# Minibinder mutations against an Rrf2 family regulator

The target is an Rrf2 family transcriptional regulator from Bacteria candidate phyla.

Target sequence: MRISAKGEYAIKAMLDLALSDSEGLRPIQEIASRQDIPQRYLEQVLLQLKRSGFLVSRRGSSGGYRLSRPPDQITVGSVLRAVEGSLAGIEPPRRTGRGRPGDQAGDLSELWQEVAEAVSSVVDRTTLADLKRRAAERQGARRPMYHI

Starting binder sequence: DLAAELRALRSMSNREKTRQLDRLFSRLPDADDGDDGSFDEEDQRLFDRLMDAIYYGDDEEFEAALAELIRRR

This is the structural model for those sequences.
């Protein structure tokens, strides 16, 4: 169970846009450079996110992207589904219908379903605003500036 | 032509593979009238597998996905 590279790039790009100082369009080249993402691959990822309604963009060499709505209205799970169609990168193996030989009858299937639901719950509760806060906490861990 | 460039990836470092795949993405046809490029679903899936394999350092998966992409060309 792991997040795909595409999923990681999508979340990194969306967080990059959420961390930007506001409402200006961000050139793809800058996002790719800051997040160490191959630029043409990022273009495909951003296209999928735009088609899903998360981004506003303009064409051309001076164009770019920004979030279509506030970061607290965008969940990690919704971003992952937009680029993958499902949470396949974090879903359990589908071929574990082996509750028969040696297993305690399907208990493992129910366990893996519970794990998948727990993971889905986490990503569906986690917004880009939450990730922004975690990023600020990492910087603040060196010199905490809290109570704001 | 494209197949030869894809085969050349085999001898490259992961950084070079990423750069060359990125360049090769720019040569695939766009979908519809949009300015944004897209591939047929299978080619997109194979490129996603290649990027994933590079990301996780899975050379065996990289070769499997690459060979399939080459066969489709």
């Amino acid at each position: 169970m792991r997040i795909s590279a595409k999923g990681e790039y999508a979340i990194k790009a969306m967080l990059d846009l959420a961390l930007s100082d506001s409402e200006g369009l961000r050139p793809i080249q800058e996002i790719a450079s800051r997040q160490d993402i191959p630029q043409r691959y990022l273009e495909q990822v951003l296209l999928q996110l735009k088609r899903s309604g998360f981004l506003v963009s303009r064409r051309g060499s001076s164009g770019g992207y920004r979030l279509s709505r506030p970061p607290d209205q965008i969940t990690v799970g919704s971003v992952l589904r937009a680029v993958e169609g499902s949470l396949a990168g974090i879903e359990p193996p589908r071929r574990t219908g082996r509750g028969r030989p040696g297993d305690q009858a399907g208990d493992l299937s129910e366990l893996w379903q519970e794990v998948a639901e727990a993971v889905s719950s986490v990503v569906d509760r986690t917004t880009l605003a939450d990730l922004k806060r975690r990023a600020a906490e990492r910087q603040g861990a060196r010199r905490p500036m809290y109570h704001i | 032509d494209l197949a030869a460039e894809l085969r050349a990836l085999r001898s490259m470092s992961n950084r070079e593979k990423t750069r060359q795949l990125d360049r090769l993405f720019s040569r695939l046809p766009d979908a519809d009238d949009g300015d944004d490029g897209s591939f047929d679903e299978e080619d997109q899936r194979l490129f996603d597998r290649l990027m994933d394999a590079i990301y996780y350092g899975d050379d065996e998966e990289f070769e499997a996905a690459l060979a399939e992409l080459i066969r489709r060309r």

All structures and outcomes here are computed rather than measured, with binding predicted from how a model scores the interface.

## Around target Lys6 and Pro38 to Tyr41

The first candidate mutates binder Asp48 and Met51 to Tyr, and the modelled interface deteriorates sharply. Asp48 originally forms a salt bridge with target Lys6 and a hydrogen bond with target Tyr41, while Met51 rests against target Pro38 and Tyr41. The mutant cannot be placed reliably, perhaps because of the lost charge or the added bulk.

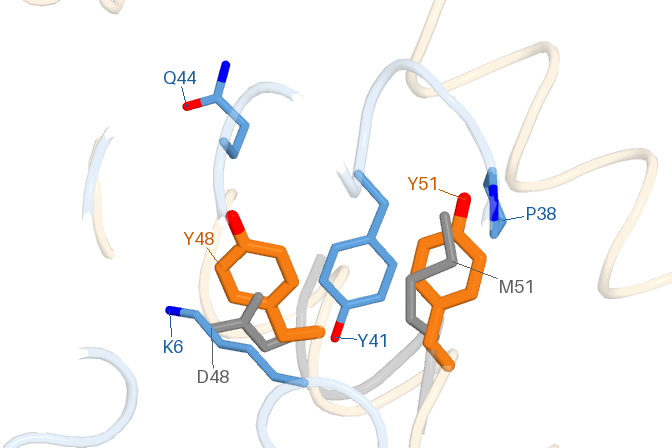
Asp48 to Tyr and Met51 to Tyr near target Lys6, Pro38 and Tyr41, with old side chains gray, new ones orange and target residues blue. In every panel, a dashed line is a polar contact in that particular model; some don't hold up in repeat predictions, and the text doesn't count them.

With Gly37 to Gln and Asp48 to Thr, predicted affinity decreases steeply. Binder Gly37 is a loop residue with no lasting contact, so suspicion falls on Thr48, which cannot supply a charge for target Lys6. No dependable pose emerges to confirm this.

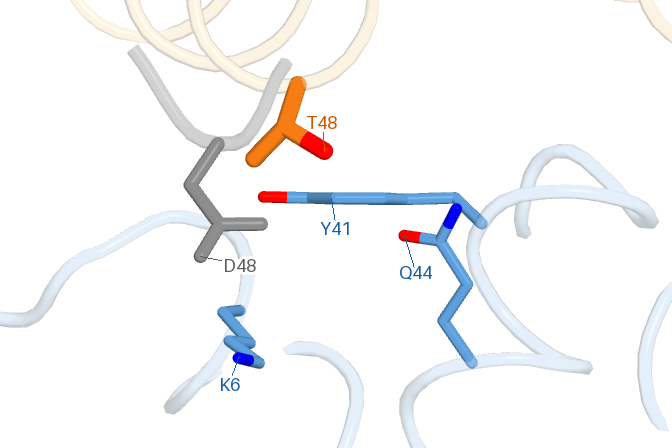
Asp48 to Thr beside target Lys6, Tyr41 and Gln44.

Asp22 to Ser with Gln44 to Asp is far inferior by the score. Binder Asp22 hydrogen-bonds to the backbone of target Gln39, Arg40 and Tyr41, at the start of a helix, where a carboxylate is a natural cap. Binder Gln44 only grazes the target. The mutant's placement is uncertain, and either mutation could be responsible.

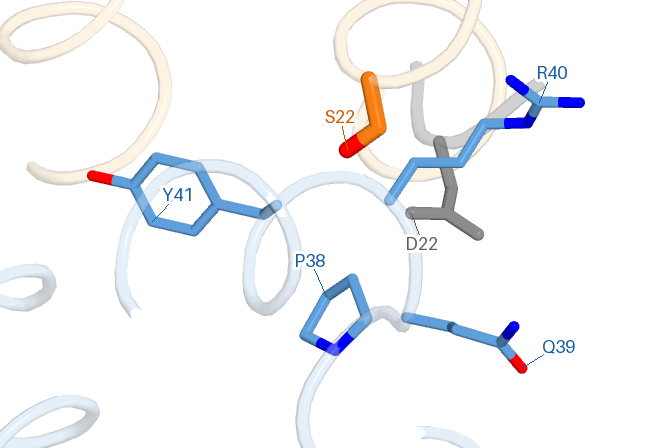
Asp22 to Ser beside target Pro38 through Tyr41.

## The target's N-terminal segment and the helix contacts

Pairing Asp22 to Ser with Tyr56 to Phe also makes the modelled interface deteriorate greatly. Binder Tyr56 lies against target Arg2 and hydrogen-bonds to the backbone of target Ile3. Phe keeps the ring without the hydroxyl, so polar contacts may be lost at both mutated sites, although the model settles on no clear pose.

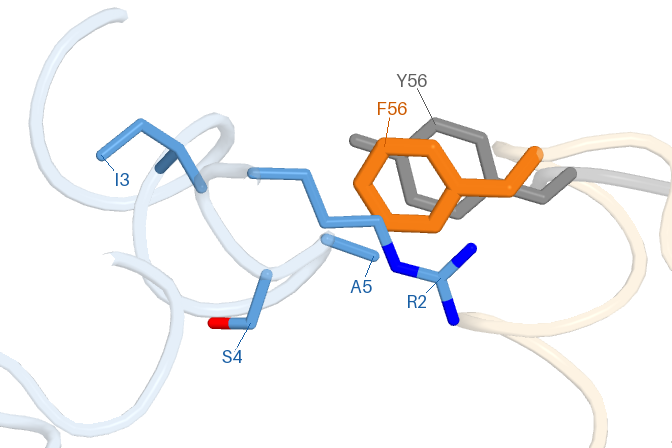
Tyr56 to Phe beside target Arg2 through Ala5.

The next candidate carries Asp36 to Gln and Asp52 to Thr. The modelled interface improves, and this becomes the parent sequence. Binder position 36 makes no stable contact in either form. Thr52 gives up the salt bridge to target Arg2, keeps the hydrogen bond to the backbone of target Ala5, and packs against target Ser4. Binder Asp58 now pairs with Arg2, binder Phe47 meets target Tyr41, and binder Tyr55 hydrogen-bonds to target Lys12. A small, neutral residue at 52 may let its neighbors settle better.

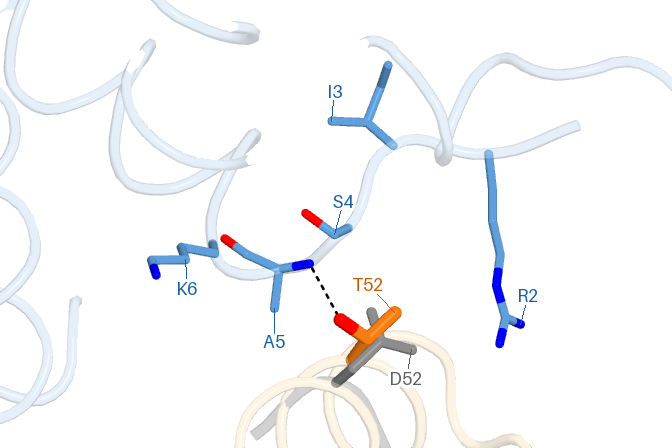
Asp52 to Thr beside target Arg2 through Lys6.

Predicted affinity decreases with Arg15 to Gln, Phe25 to Ile and Asp58 to Pro. Two salt bridges disappear: binder Arg15 with target Asp36, and binder Asp58 with target Arg2. Ile25 touches target Arg40 and Tyr41 in addition to the Gln44 that Phe reached, but the wider packing apparently does not compensate.

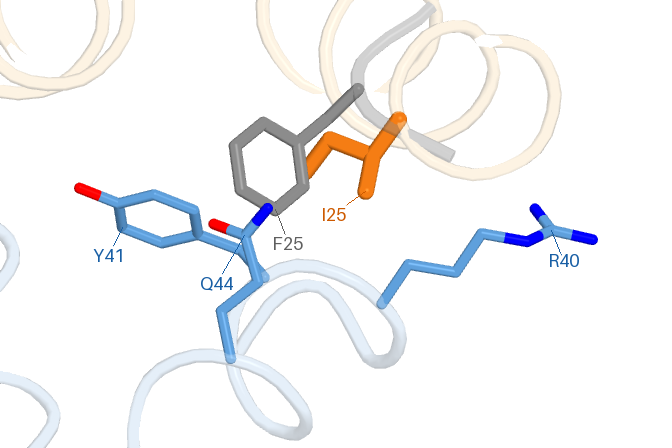
Phe25 to Ile beside target Arg40, Tyr41 and Gln44.

Asp48 to Gly with Asp58 to Ser gives a much inferior candidate by the score. The salt bridges to target Lys6 and Arg2 go, as does the hydrogen bond to target Tyr41, and glycine may also loosen the binder's helix. Binder Glu61 picks up Arg2, but Thr52 loses its packing on target Ser4 and Tyr55 its bond to target Lys12.

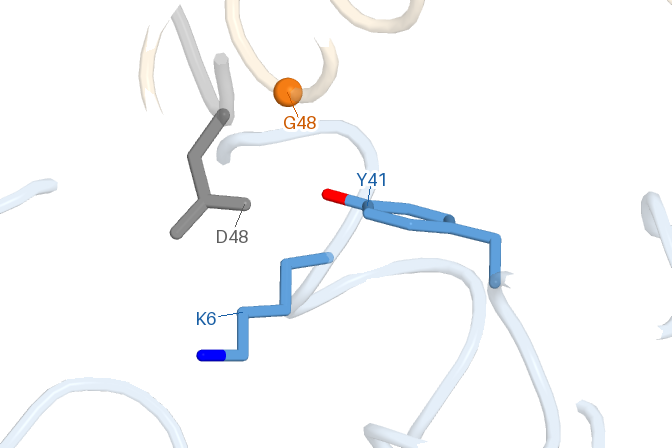
Asp48 to Gly beside target Lys6 and Tyr41.

## The Pro38 loop and the helix around target Glu8

Combining Thr18 to Ala, Asp22 to Ser and Gly37 to Leu leaves predicted affinity essentially unchanged, and the parent sequence is retained. Ala18 and Ser22 only brush target Pro38, the backbone hydrogen bonds of Asp22 vanish, and Leu37 makes no lasting contact. The contacts do not explain this tolerance, but Ser22 is evidently not always ruinous.

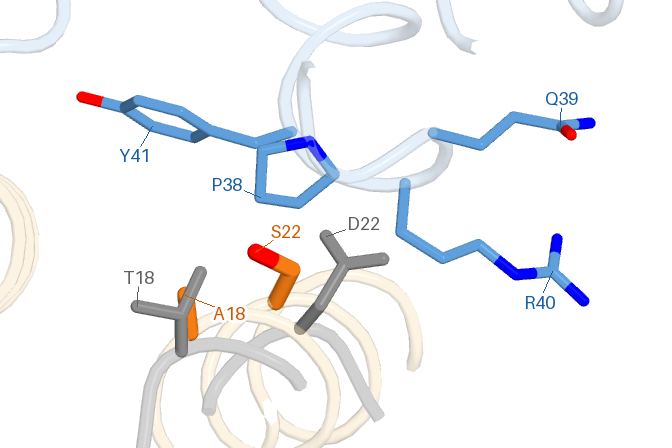
Thr18 to Ala and Asp22 to Ser beside target Pro38 through Tyr41.

With Tyr55 to His and Tyr56 to Arg, the modelled interface deteriorates badly. Binder Tyr55 covers target Ala5, Glu8 and Tyr9 and reaches Lys12. The smaller His bonds to Glu8 but loses Tyr9 and Lys12. Arg56 no longer contacts target Ile3 and brings a positive charge close to target Arg2, which is probably repulsive.

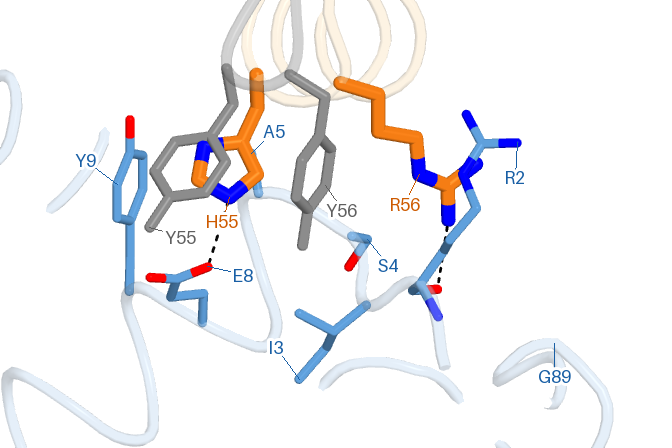
Tyr55 to His and Tyr56 to Arg beside target Arg2, Ile3, Ala5, Glu8 and Tyr9.

Phe25 to Tyr, Tyr56 to Ile and Glu61 to Lys together bring a large decrease in predicted affinity. Tyr25 adds packing on target Arg40 and Tyr41. Ile56, however, loses the packing and backbone hydrogen bond at target Ile3. Lys61 gives up a faint contact with target Arg2, and binder Asp58 no longer pairs with that arginine. The losses at the target's N-terminus seem to dominate.

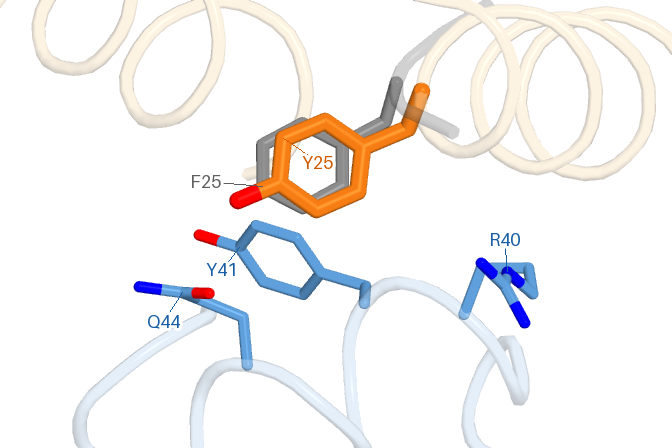
Phe25 to Tyr beside target Arg40, Tyr41 and Gln44.

Another candidate combines Thr18 to Ala, Arg19 to Tyr and Gly37 to Leu. Predicted affinity increases, making it the new parent sequence. Arg19 had no settled partner, whereas Tyr19 hydrogen-bonds to target Asp36 and lays its ring against target Ile37 and Pro38. Ala18 hardly reaches Pro38 and Leu37 holds no contact, while binder Asp22 and Phe25 lose target Gln39 and Gln44, respectively. Tyr19 is a plausible source of the gain, though it is never tested alone.

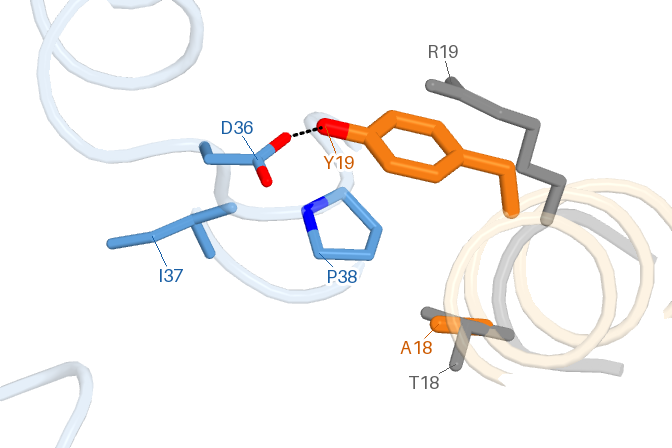
Thr18 to Ala and Arg19 to Tyr beside target Asp36, Ile37 and Pro38.

## Target Arg2 and Arg40

Asp22 to Ser, Tyr55 to His and Tyr56 to Arg yield a candidate that is greatly inferior by the score. Ser22 loses the backbone hydrogen bonds to target Arg40 and Tyr41, and His55 again misses target Tyr9 and Lys12. Arg56 bonds to the backbone of target Arg2 and Ile3, but sits near Arg2's like charge and drops the bond that Tyr56 makes to target Glu8 in this parent sequence.

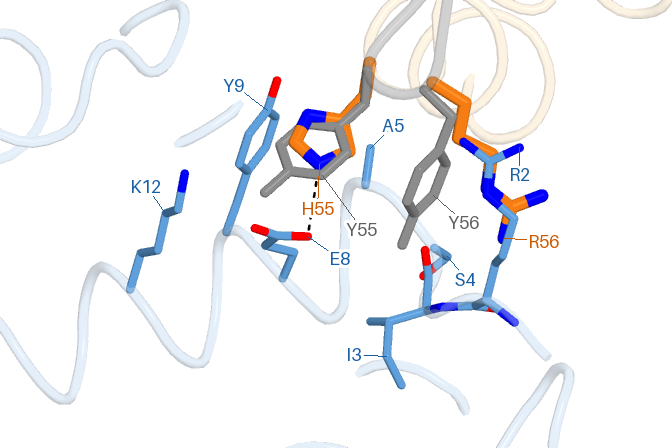
Tyr55 to His and Tyr56 to Arg near target Arg2, Ile3, Glu8, Tyr9 and Lys12.

With just Asp22 to Ser and Tyr56 to Arg, the modelled interface deteriorates, though less severely. Ser22 keeps one backbone bond, to target Arg40, and Arg56 still crowds target Arg2. The previous candidate differs only by His55, which suggests that Tyr is preferable there, even though Tyr55 loses target Tyr9 and Lys12 here too.

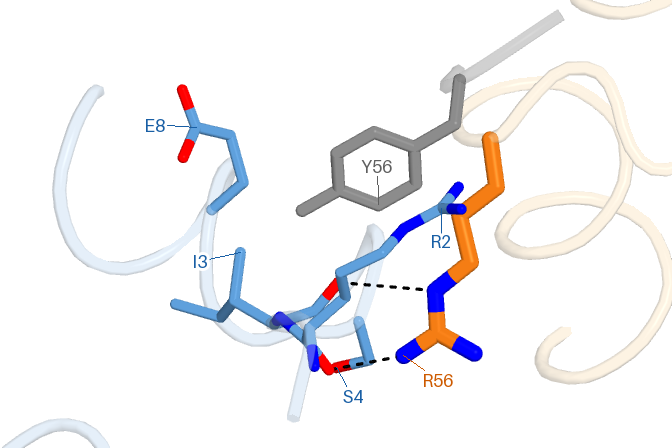
Tyr56 to Arg beside target Arg2, Ile3, Ser4 and Glu8.

Predicted affinity decreases heavily for Asp22 to Ser with Thr52 to Asp. Ser22 touches target Arg40 and Tyr41 without bonding to their backbone. Asp52 regains the salt bridge to target Arg2 but gives up packing on target Ser4, while binder Tyr56 loses its bond to target Glu8 and binder Asp58 its packing on Arg2.

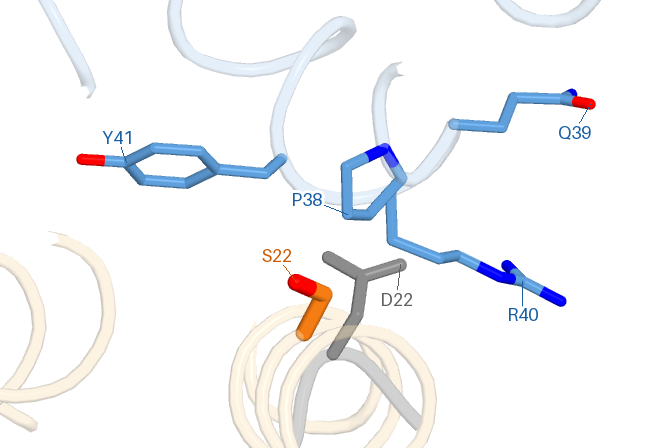
Asp22 to Ser beside target Pro38 through Tyr41.

Asp35 to Pro with Thr52 to Asp is also inferior by the score, by a smaller margin. Binder position 35 has no steady partner before or after, and Asp52 makes the same exchange, with the same losses at Tyr56 and Asp58. This supports Thr at 52: a salt bridge need not help if neighboring contacts suffer.

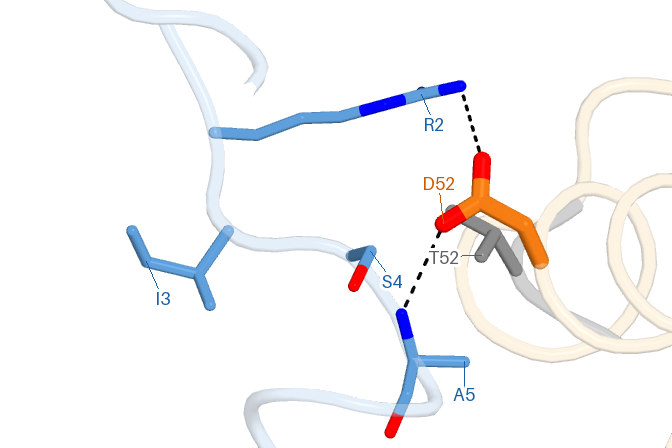
Thr52 to Asp beside target Arg2 through Ala5.

The modelled interface deteriorates markedly with Asp22 to Ser, Phe25 to Leu and Tyr56 to Arg. Ser22 loses its backbone bonds and Arg56 again faces target Arg2. Leu25 gains packing on target Tyr41 and Gln44, but binder Phe47 loses Tyr41. The same candidate without Leu25 fares less badly, so leucine appears to add a cost, possibly by displacing Phe47.

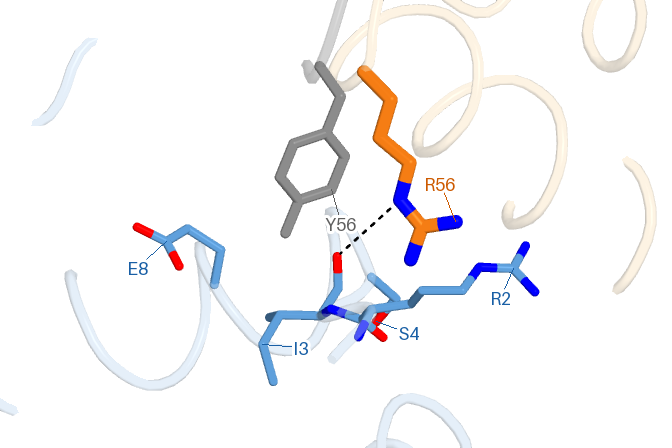
Tyr56 to Arg beside target Arg2, Ile3, Ser4 and Glu8.

Gln44 to Val with Asp58 to Tyr produces a steep decrease in predicted affinity. Val cannot make the hydrogen bond that binder Gln44 forms with the target's own Gln44. Tyr58 still lies against target Arg2 but has no charge to pair with it. Either polar loss may matter.

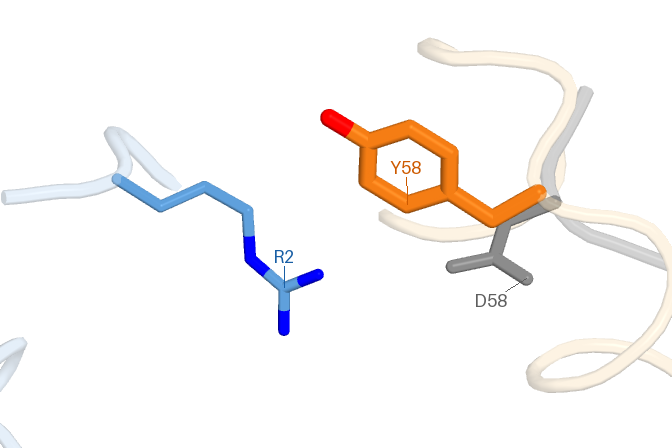
Asp58 to Tyr beside target Arg2.

A candidate with Asp22 to Trp and Met51 to Tyr is far inferior by the score. Tyr51 keeps contact with target Pro38 and Tyr41, but Trp22 holds no contact and the binder shifts. Binder Arg15 and Tyr19 both lose target Asp36, and Tyr19 also leaves Pro38. The two rings are probably too bulky together for this site.

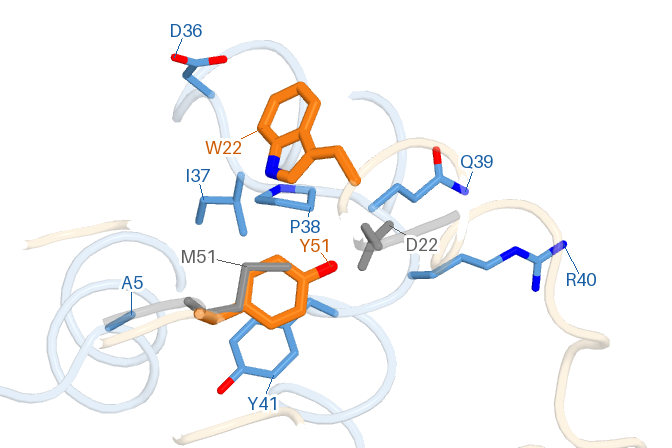
Asp22 to Trp and Met51 to Tyr near target Asp36 through Tyr41.

## The whole interface

The best design carries Thr18 to Ala, Arg19 to Tyr, Asp36 to Gln, Gly37 to Leu and Asp52 to Thr. It is far superior to the start by the score, and its interface is predicted with confidence.

Final binder sequence: DLAAELRALRSMSNREKAYQLDRLFSRLPDADDGDQLSFDEEDQRLFDRLMTAIYYGDDEEFEAALAELIRRR

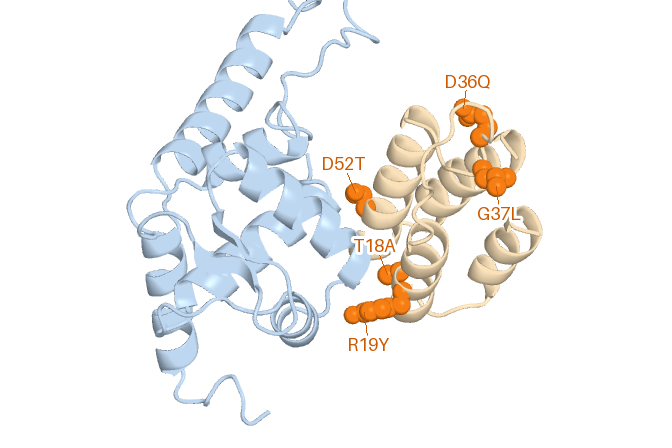
The final complex, with the target pale blue, the binder pale orange and side chains that differ from the start as orange spheres.

At the target's N-terminal end, the predictions favor a small, neutral Thr at binder position 52 and tyrosines at 55 and 56, which combine packing with hydrogen bonds to target Ile3, Glu8 and Lys12. They also favor acids at 48 and 58, opposite target Lys6 and Arg2.

Along target Asp36 to Tyr41, the predictions favor Arg15 for charge pairing, Tyr19 for packing and hydrogen bonding, and Asp22 to cap the target helix, although Ser22 is tolerated in one combination. Binder Phe47 and Met51 supply hydrophobic contact with target Tyr41, and binder Gln44 adds a hydrogen bond.

Most mutations come in groups, so individual effects remain inferences. With that caveat, the predictions argue against a positive charge beside target Arg2, large rings at 22 and 51, a smaller ring at 55, and giving up polar contacts for extra packing at 25.